A binder at this site on RuvC, the bacterial endonuclease that resolves Holliday junctions, faces a problem of mixed chemistry. The surface is mostly helical, with leucines, valines and a methionine scattered among glutamines, glutamates and a histidine. Covering the nonpolar groups is generally favorable, but a polar group buried along with them gives up water and needs a partner in return.

The target sequence is: MLRARNDNNGKFIMAIILGIDPGSCITGYGVIQSTESKLTYLDSGCIKLGNNPFSERLKKIFDGLQIILNEYKPTDVAIEQVFFHINPNAALKLGQARGAAIVAAAVSELSVSEYSARQVKQSVVGYGAANKQQVQHMVRLLLNLSDSPQADAADALAIAVCHAQSKPLQTALAQEMGLQKRFRRGRLR

The starting design, a 65-residue minibinder, is: MEEKEKLIKYEQQLIKLANKGYEDYIEKLLKEEEDKKIIKIKAKNYSKSHEGNIKELEDAIKELQ

Folding the sequences together gives this model.
């Protein structure tokens, strides 16, 4: 029964966060609820793209995420940045898969927050060079899960957790920088 | 019993890594940021997340004992 408050003014009291781990073969997603002191697991899974033509893979990402967006109506969307690859074509395909996810969020009028692999590891484990098993372990502990989700789903949940932990910082920094800009704008146009 | 001890050591190693990561984060923050208000904001946010992660690891150890 945990939901955003009735009035839309309370969107930051409770957040429903969709985390997305984009991939050209498998795209992971995770949905959590965040309050000031608690993270609650709602759902996770994978959109399997298979060996379909690439345009059909992008459509599957878009359609699959639209279903999730309509079901959970998240307030926040978080996505991992594309892996750095030696092969430029692989990097372009991952970027296109990421683009399909971003467009799905944009159609639902949601902005997308982006996180590097290092940011996710630093936030979830406390160590930026953590391995994937360590990240998945902390996701299980932080979300109180009894079973390990599929690897891509666990990575998506980690992105959502990272966003939840970063959101208070982003709010506090924006407020402080707004104050500093007002003082400095007394001379600047 | 031996399996529980291995799991406890794993959780303790993660605590050690998280504590090192906290020290490294604060050291880098103090070297690279000059605005005292920004330093306080970033350090407070990281400390809160760090304390939460440490609590979860400590609770996991407690359940194994």

All structures and effects on binding described here come from computation rather than measurement.

In the starting model, the binder's first helix lies against target Tyr127, Gln134 and His137. Its second helix runs from target Glu176 and Leu173, past Gln122, to Met138 and Leu141. Each round makes one or two replacements in the template, meaning the best design so far, and is compared with it.

## Round 1: positions 10 and 41

What follows from combining Tyr10Phe in the first helix with Ile41Lys in the second?

The pair is predicted to destabilize the complex greatly, and the template stays. Binder Tyr10 originally rests on target His137, while Ile41 fits against target Ala172, Leu173 and Glu176. The variant cannot be placed reliably. A charge in that partly nonpolar patch is a plausible cause, but this round cannot separate the replacements.

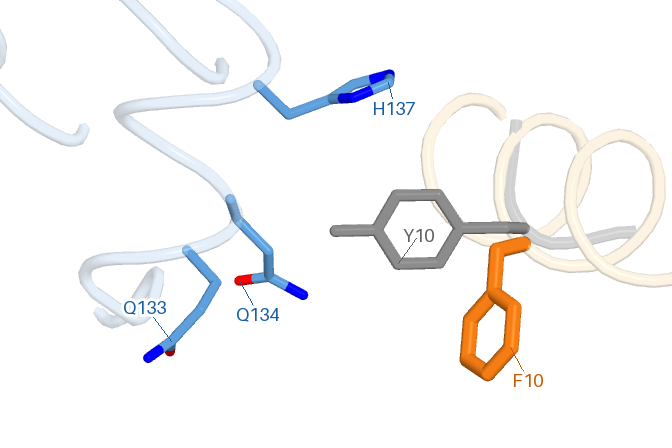
Tyr10Phe is overlaid on the template's pose near target Gln133, Gln134 and His137, with the old side chain gray, the new one orange and target residues blue. Throughout, dashed lines are the polar contacts of just the one model drawn; the text goes by what most predictions agree on, which may be fewer bonds.

## Round 2: position 17

How does Leu17Tyr, in the first helix, affect the complex?

It brings a large predicted loss and is dropped. The leucine lies against target Tyr127, whereas the tyrosine variant has no dependable bound structure. Two aromatic rings can stack, but this spot may lack room for a longer, stiffer side chain.

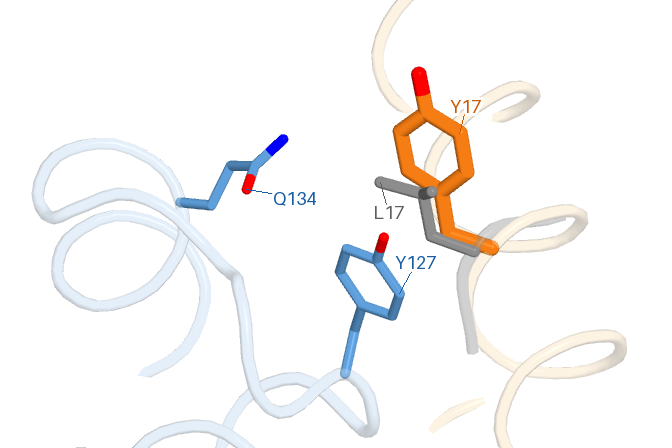
Leu17Tyr is superimposed on the template's pose beside target Tyr127 and Gln134.

## Round 3: position 37

What does Lys37Arg, early in the second helix, do?

It is predicted to weaken binding sharply, so lysine stays. Binder Lys37 leans on target Glu176. Arginine preserves the positive charge in a broader, flatter group, yet the variant's placement is uncertain, and the contacts do not explain so large an effect.

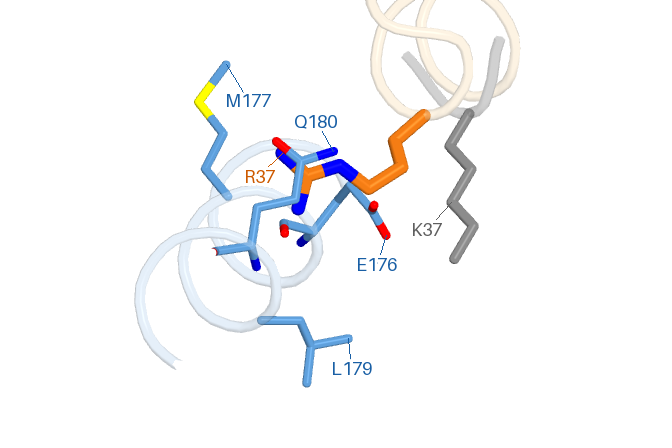
Lys37Arg is overlaid on the template's pose near target Glu176, Met177, Leu179 and Gln180.

## Round 4: positions 37 and 53

How do Lys37Asn and Asn53Thr, both in the second helix, fare together?

The variant is predicted to bind far worse and is set aside. In the template, Lys37 meets target Glu176, while Asn53 hydrogen-bonds to the backbone of target Ser123 and Val124 and touches Met138. No trustworthy arrangement emerges afterward. Threonine may be unable to reach that backbone as the amide does, though either replacement could be responsible.

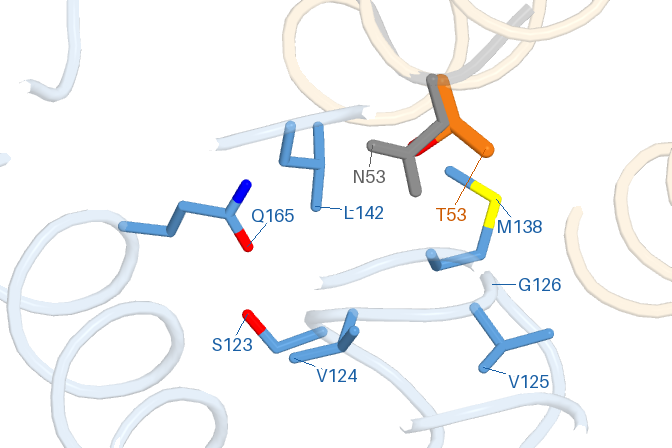
Asn53Thr is shown with target residues including Ser123, Val124 and Met138.

## Round 5: position 46

What is the effect of Tyr46Trp, midway along the second helix?

It is predicted to diminish binding, and tyrosine is retained. Binder Tyr46 both contacts and hydrogen-bonds to target Gln122. Tryptophan settles on target Ser123 instead, and binder Lys42 picks up target Leu169. The larger ring seemingly fits this location less well, despite the added contact.

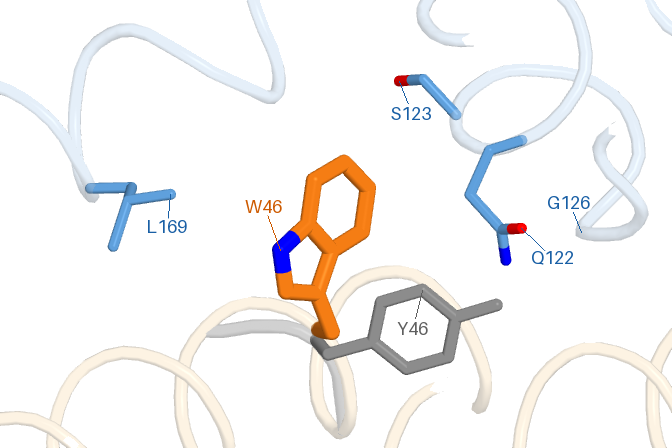
Tyr46Trp appears with target Gln122, Ser123, Gly126 and Leu169.

## Round 6: positions 11 and 14

What happens when the first helix takes both Glu11Met and Leu14Phe?

A large predicted loss follows, and neither is kept. Binder Glu11 hydrogen-bonds to target His137, and Leu14 nestles against target Gln134 and His137. The variant's contacts are too uncertain to read. Methionine would probably forfeit the hydrogen bond and phenylalanine might crowd the target helix, but their shares are unknown.

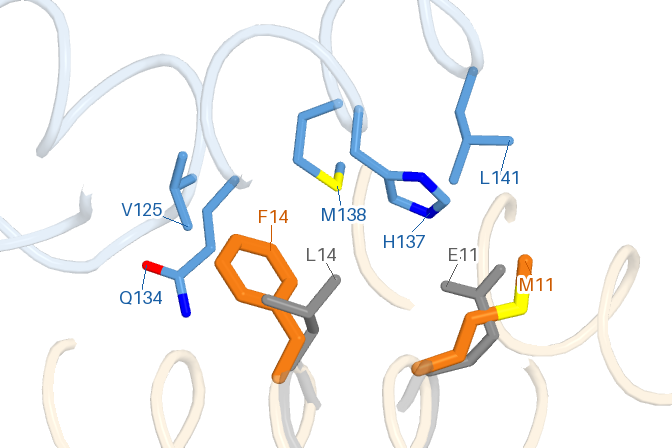
Glu11Met and Leu14Phe are superimposed on the template's pose near target Gln134, His137 and Met138.

## Round 7: position 45

How does the complex respond to Asn45Val in the second helix?

The replacement is predicted to strengthen binding, and this variant becomes the template. Asparagine touches target Leu169 and hydrogen-bonds to its backbone. Valine gives up that bond but lies against both target Pro168 and Leu169, while binder Leu57 gains target Leu141. Covering these nonpolar side chains is apparently worth more than a hydrogen bond that must compete with water.

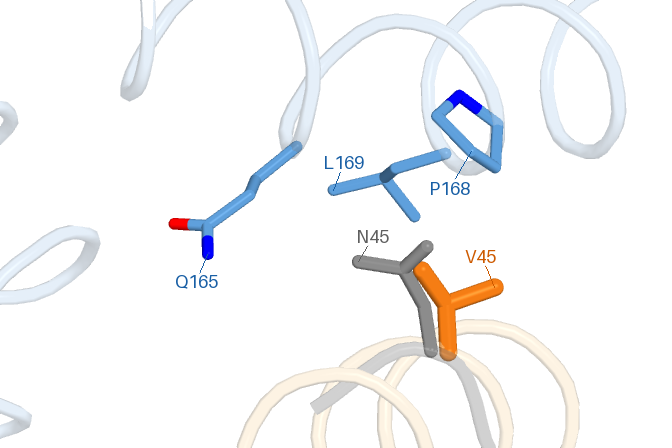
Asn45Val is shown beside target Gln165, Pro168 and Leu169.

## Round 8: position 35

What comes of Asp35Ile, in the loop between the binder's helices?

It is predicted to destabilize the complex severely, leaving the template unchanged. Aspartate hydrogen-bonds to target Gln180, which an isoleucine side chain cannot do. The variant lacks a reliable pose, so blaming that bond remains an inference.

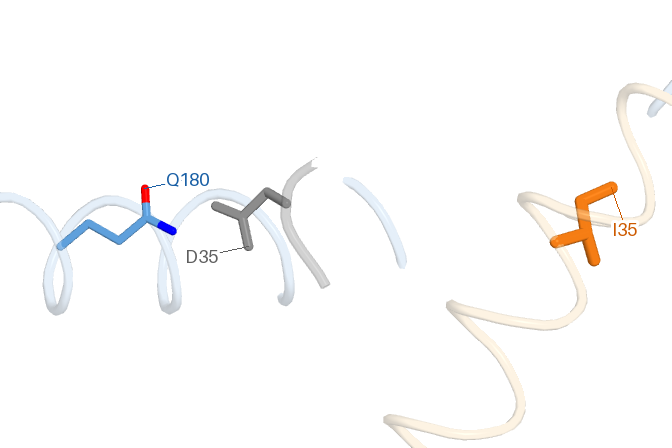
Asp35Ile is overlaid on the template's pose next to target Gln180.

## Round 9: position 35 again

What does Asp35Gln do at the same loop position?

It too is predicted to bind far worse, and aspartate remains. Glutamine could in principle hydrogen-bond to target Gln180, but no convincing complex results. Together, the two variants suggest that polarity is not enough: aspartate's short reach, charge or influence on loop shape may matter.

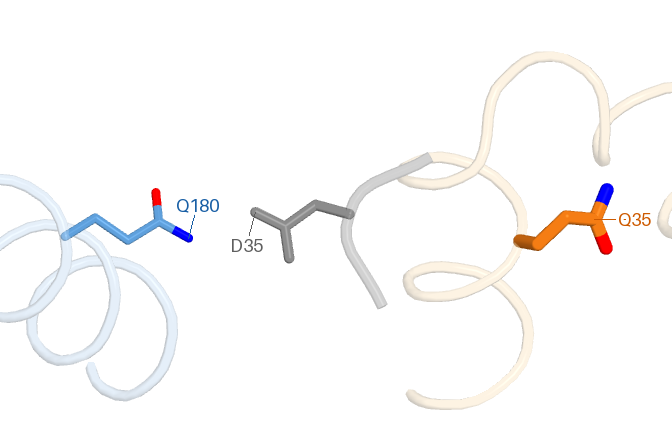
Asp35Gln is superimposed on the template's pose beside target Gln180.

## Round 10: position 56

Where does Glu56Thr, late in the second helix, lead?

It yields a predicted gain and joins Val45 in the template. Glutamate contacts target Leu142, whereas threonine contacts both Leu141 and Leu142, although binder Leu57 loses its contact with target Leu141. A small, uncharged side chain with a methyl group probably suits these leucines better than a carboxylate, which is costly to remove from water.

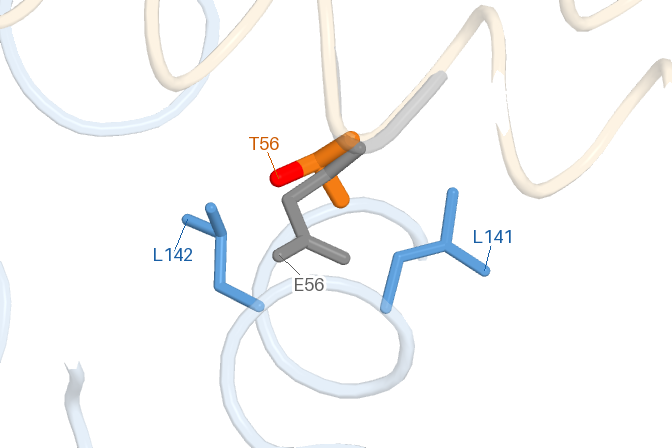
Glu56Thr appears with target Leu141 and Leu142.

## Round 11: position 7

How does Leu7Glu, early in the first helix, compare with the template?

Predicted binding is essentially unchanged, so leucine stays. It only grazes target His137, while glutamate rests against that histidine and forms a salt bridge with target Arg140. The ion pair may merely repay the cost of drawing both charges away from water.

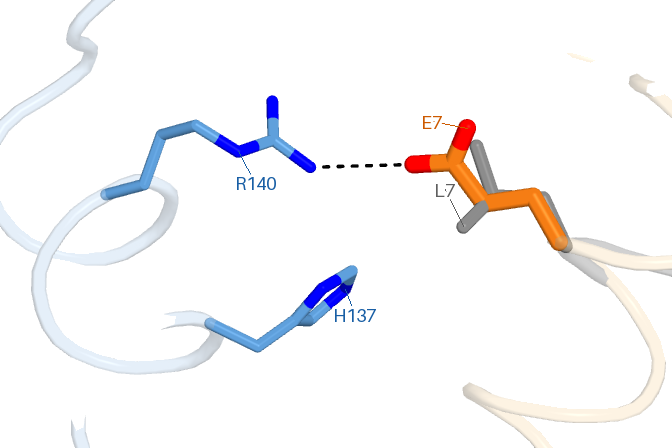
Leu7Glu is shown with target His137 and Arg140.

## Round 12: position 46 again

What results from Tyr46Asn in the second helix?

It is predicted to diminish binding greatly and is not adopted. Tyrosine's ring and hydroxyl engage target Gln122, while the asparagine variant has no well-defined placement. Given the milder predicted loss with tryptophan, aromatic bulk seems useful here, with tyrosine the best fit tried.

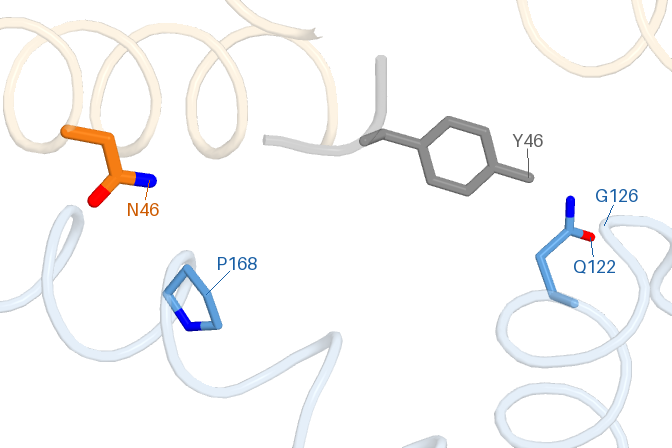
Tyr46Asn is overlaid on the template's pose near target Gln122, Gly126 and Pro168.

## Round 13: position 14

How does the first helix take Leu14Tyr?

The predicted loss is large, and leucine is kept. Tyrosine still meets target Gln134 and His137, as leucine does, but binder Tyr10 loses its contact with that histidine. The ring may displace its neighbor one helical turn away. Crowding would also fit round 6, although phenylalanine is not tested alone there.

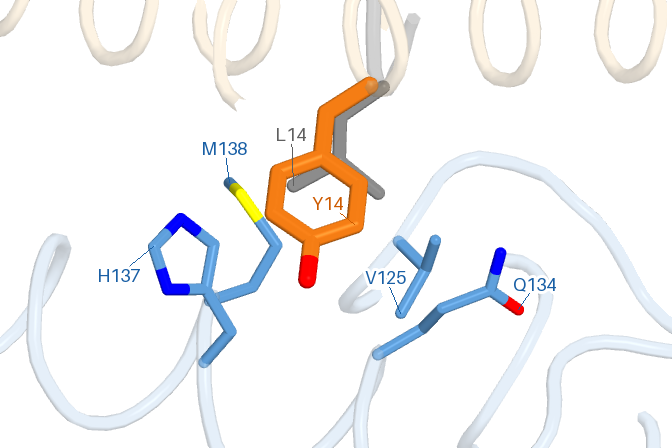
Leu14Tyr appears among target Val125, Gln134, His137 and Met138.

## Round 14: position 10

What does Tyr10Phe do by itself?

It leaves predicted binding about the same and is not carried forward. Phenylalanine keeps the contact with target His137 and adds Gln133 and Gln134, while binder Leu14 reaches target Met138. The hydroxyl therefore seems dispensable. This points to Ile41Lys as the likelier cause in round 1, though the template has since changed.

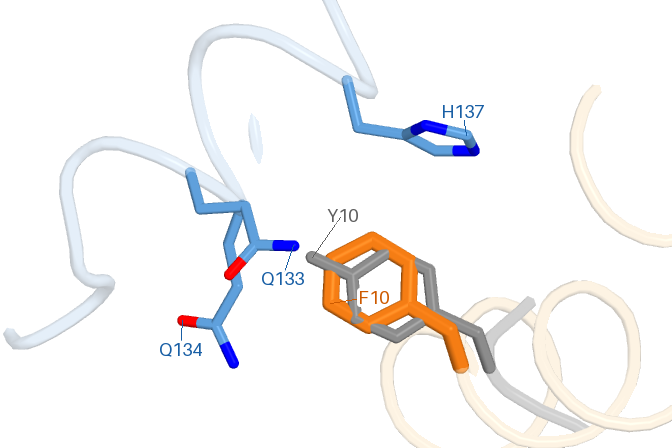
Tyr10Phe is shown beside target Gln133, Gln134 and His137.

## Round 15: positions 25 and 49

What is the result of pairing Tyr25Gln in the first helix with Ser49Thr in the second?

The pair is predicted to boost binding, and both enter the template. Tyr25 only brushes target Gln122, whereas glutamine sits against it. Ser49 skims target Ser123 and Gln165, whereas threonine makes fuller contact with Gln165. Closer fit may explain the result, but neither replacement can be credited alone. Binder Tyr46 meanwhile loses its hydrogen bond to target Gln122, suggesting that this bond is not essential.

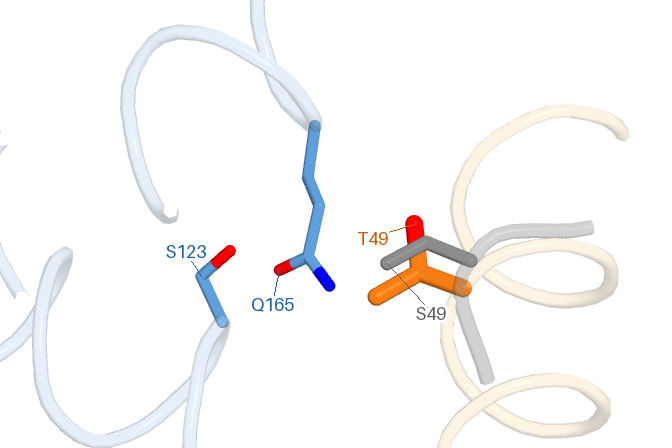
Ser49Thr appears with target Ser123 and Gln165.

## What the predictions favor

The best design of the series carries Tyr25Gln, Asn45Val, Ser49Thr and Glu56Thr, and is predicted to bind far better than the start.

Its sequence is: MEEKEKLIKYEQQLIKLANKGYEDQIEKLLKEEEDKKIIKIKAKVYSKTHEGNIKTLEDAIKELQ

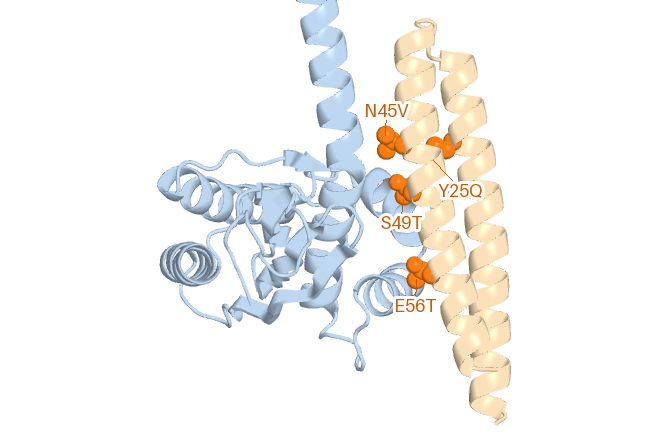
The whole final complex shows the target in pale blue and the binder in pale orange, with side chains that differ from the start as orange spheres.

Along the binder's second helix, the predictions favor compact, uncharged side chains facing the target's leucines: valine at 45 against Leu169, and threonine at 56 against Leu141 and Leu142. Binder Ile38 and Ile41 cover target Leu173, while binder Leu57 and Ala60 cover target Met138 and Leu141, though none of these is varied alone. Binder Gln25 and Thr49 are favored as a pair, facing target Gln122 and Gln165.

Around target Tyr127, Gln134 and His137, the models prefer leucines at binder positions 14 and 17 and accept tyrosine or phenylalanine at 10. They also favor retaining binder Asp35 opposite target Gln180, binder Lys37 beside target Glu176, and binder Tyr46, although the final contacts do not explain that tyrosine's value. Binder Glu11 and Asn53 supply hydrogen bonds to target His137 and the Ser123 backbone, but are tested only in paired replacements.

The predictions argue against tyrosine at binder positions 14 or 17, probably against a charge at 41, and against assuming that a similar side chain can stand in at 35 or 37.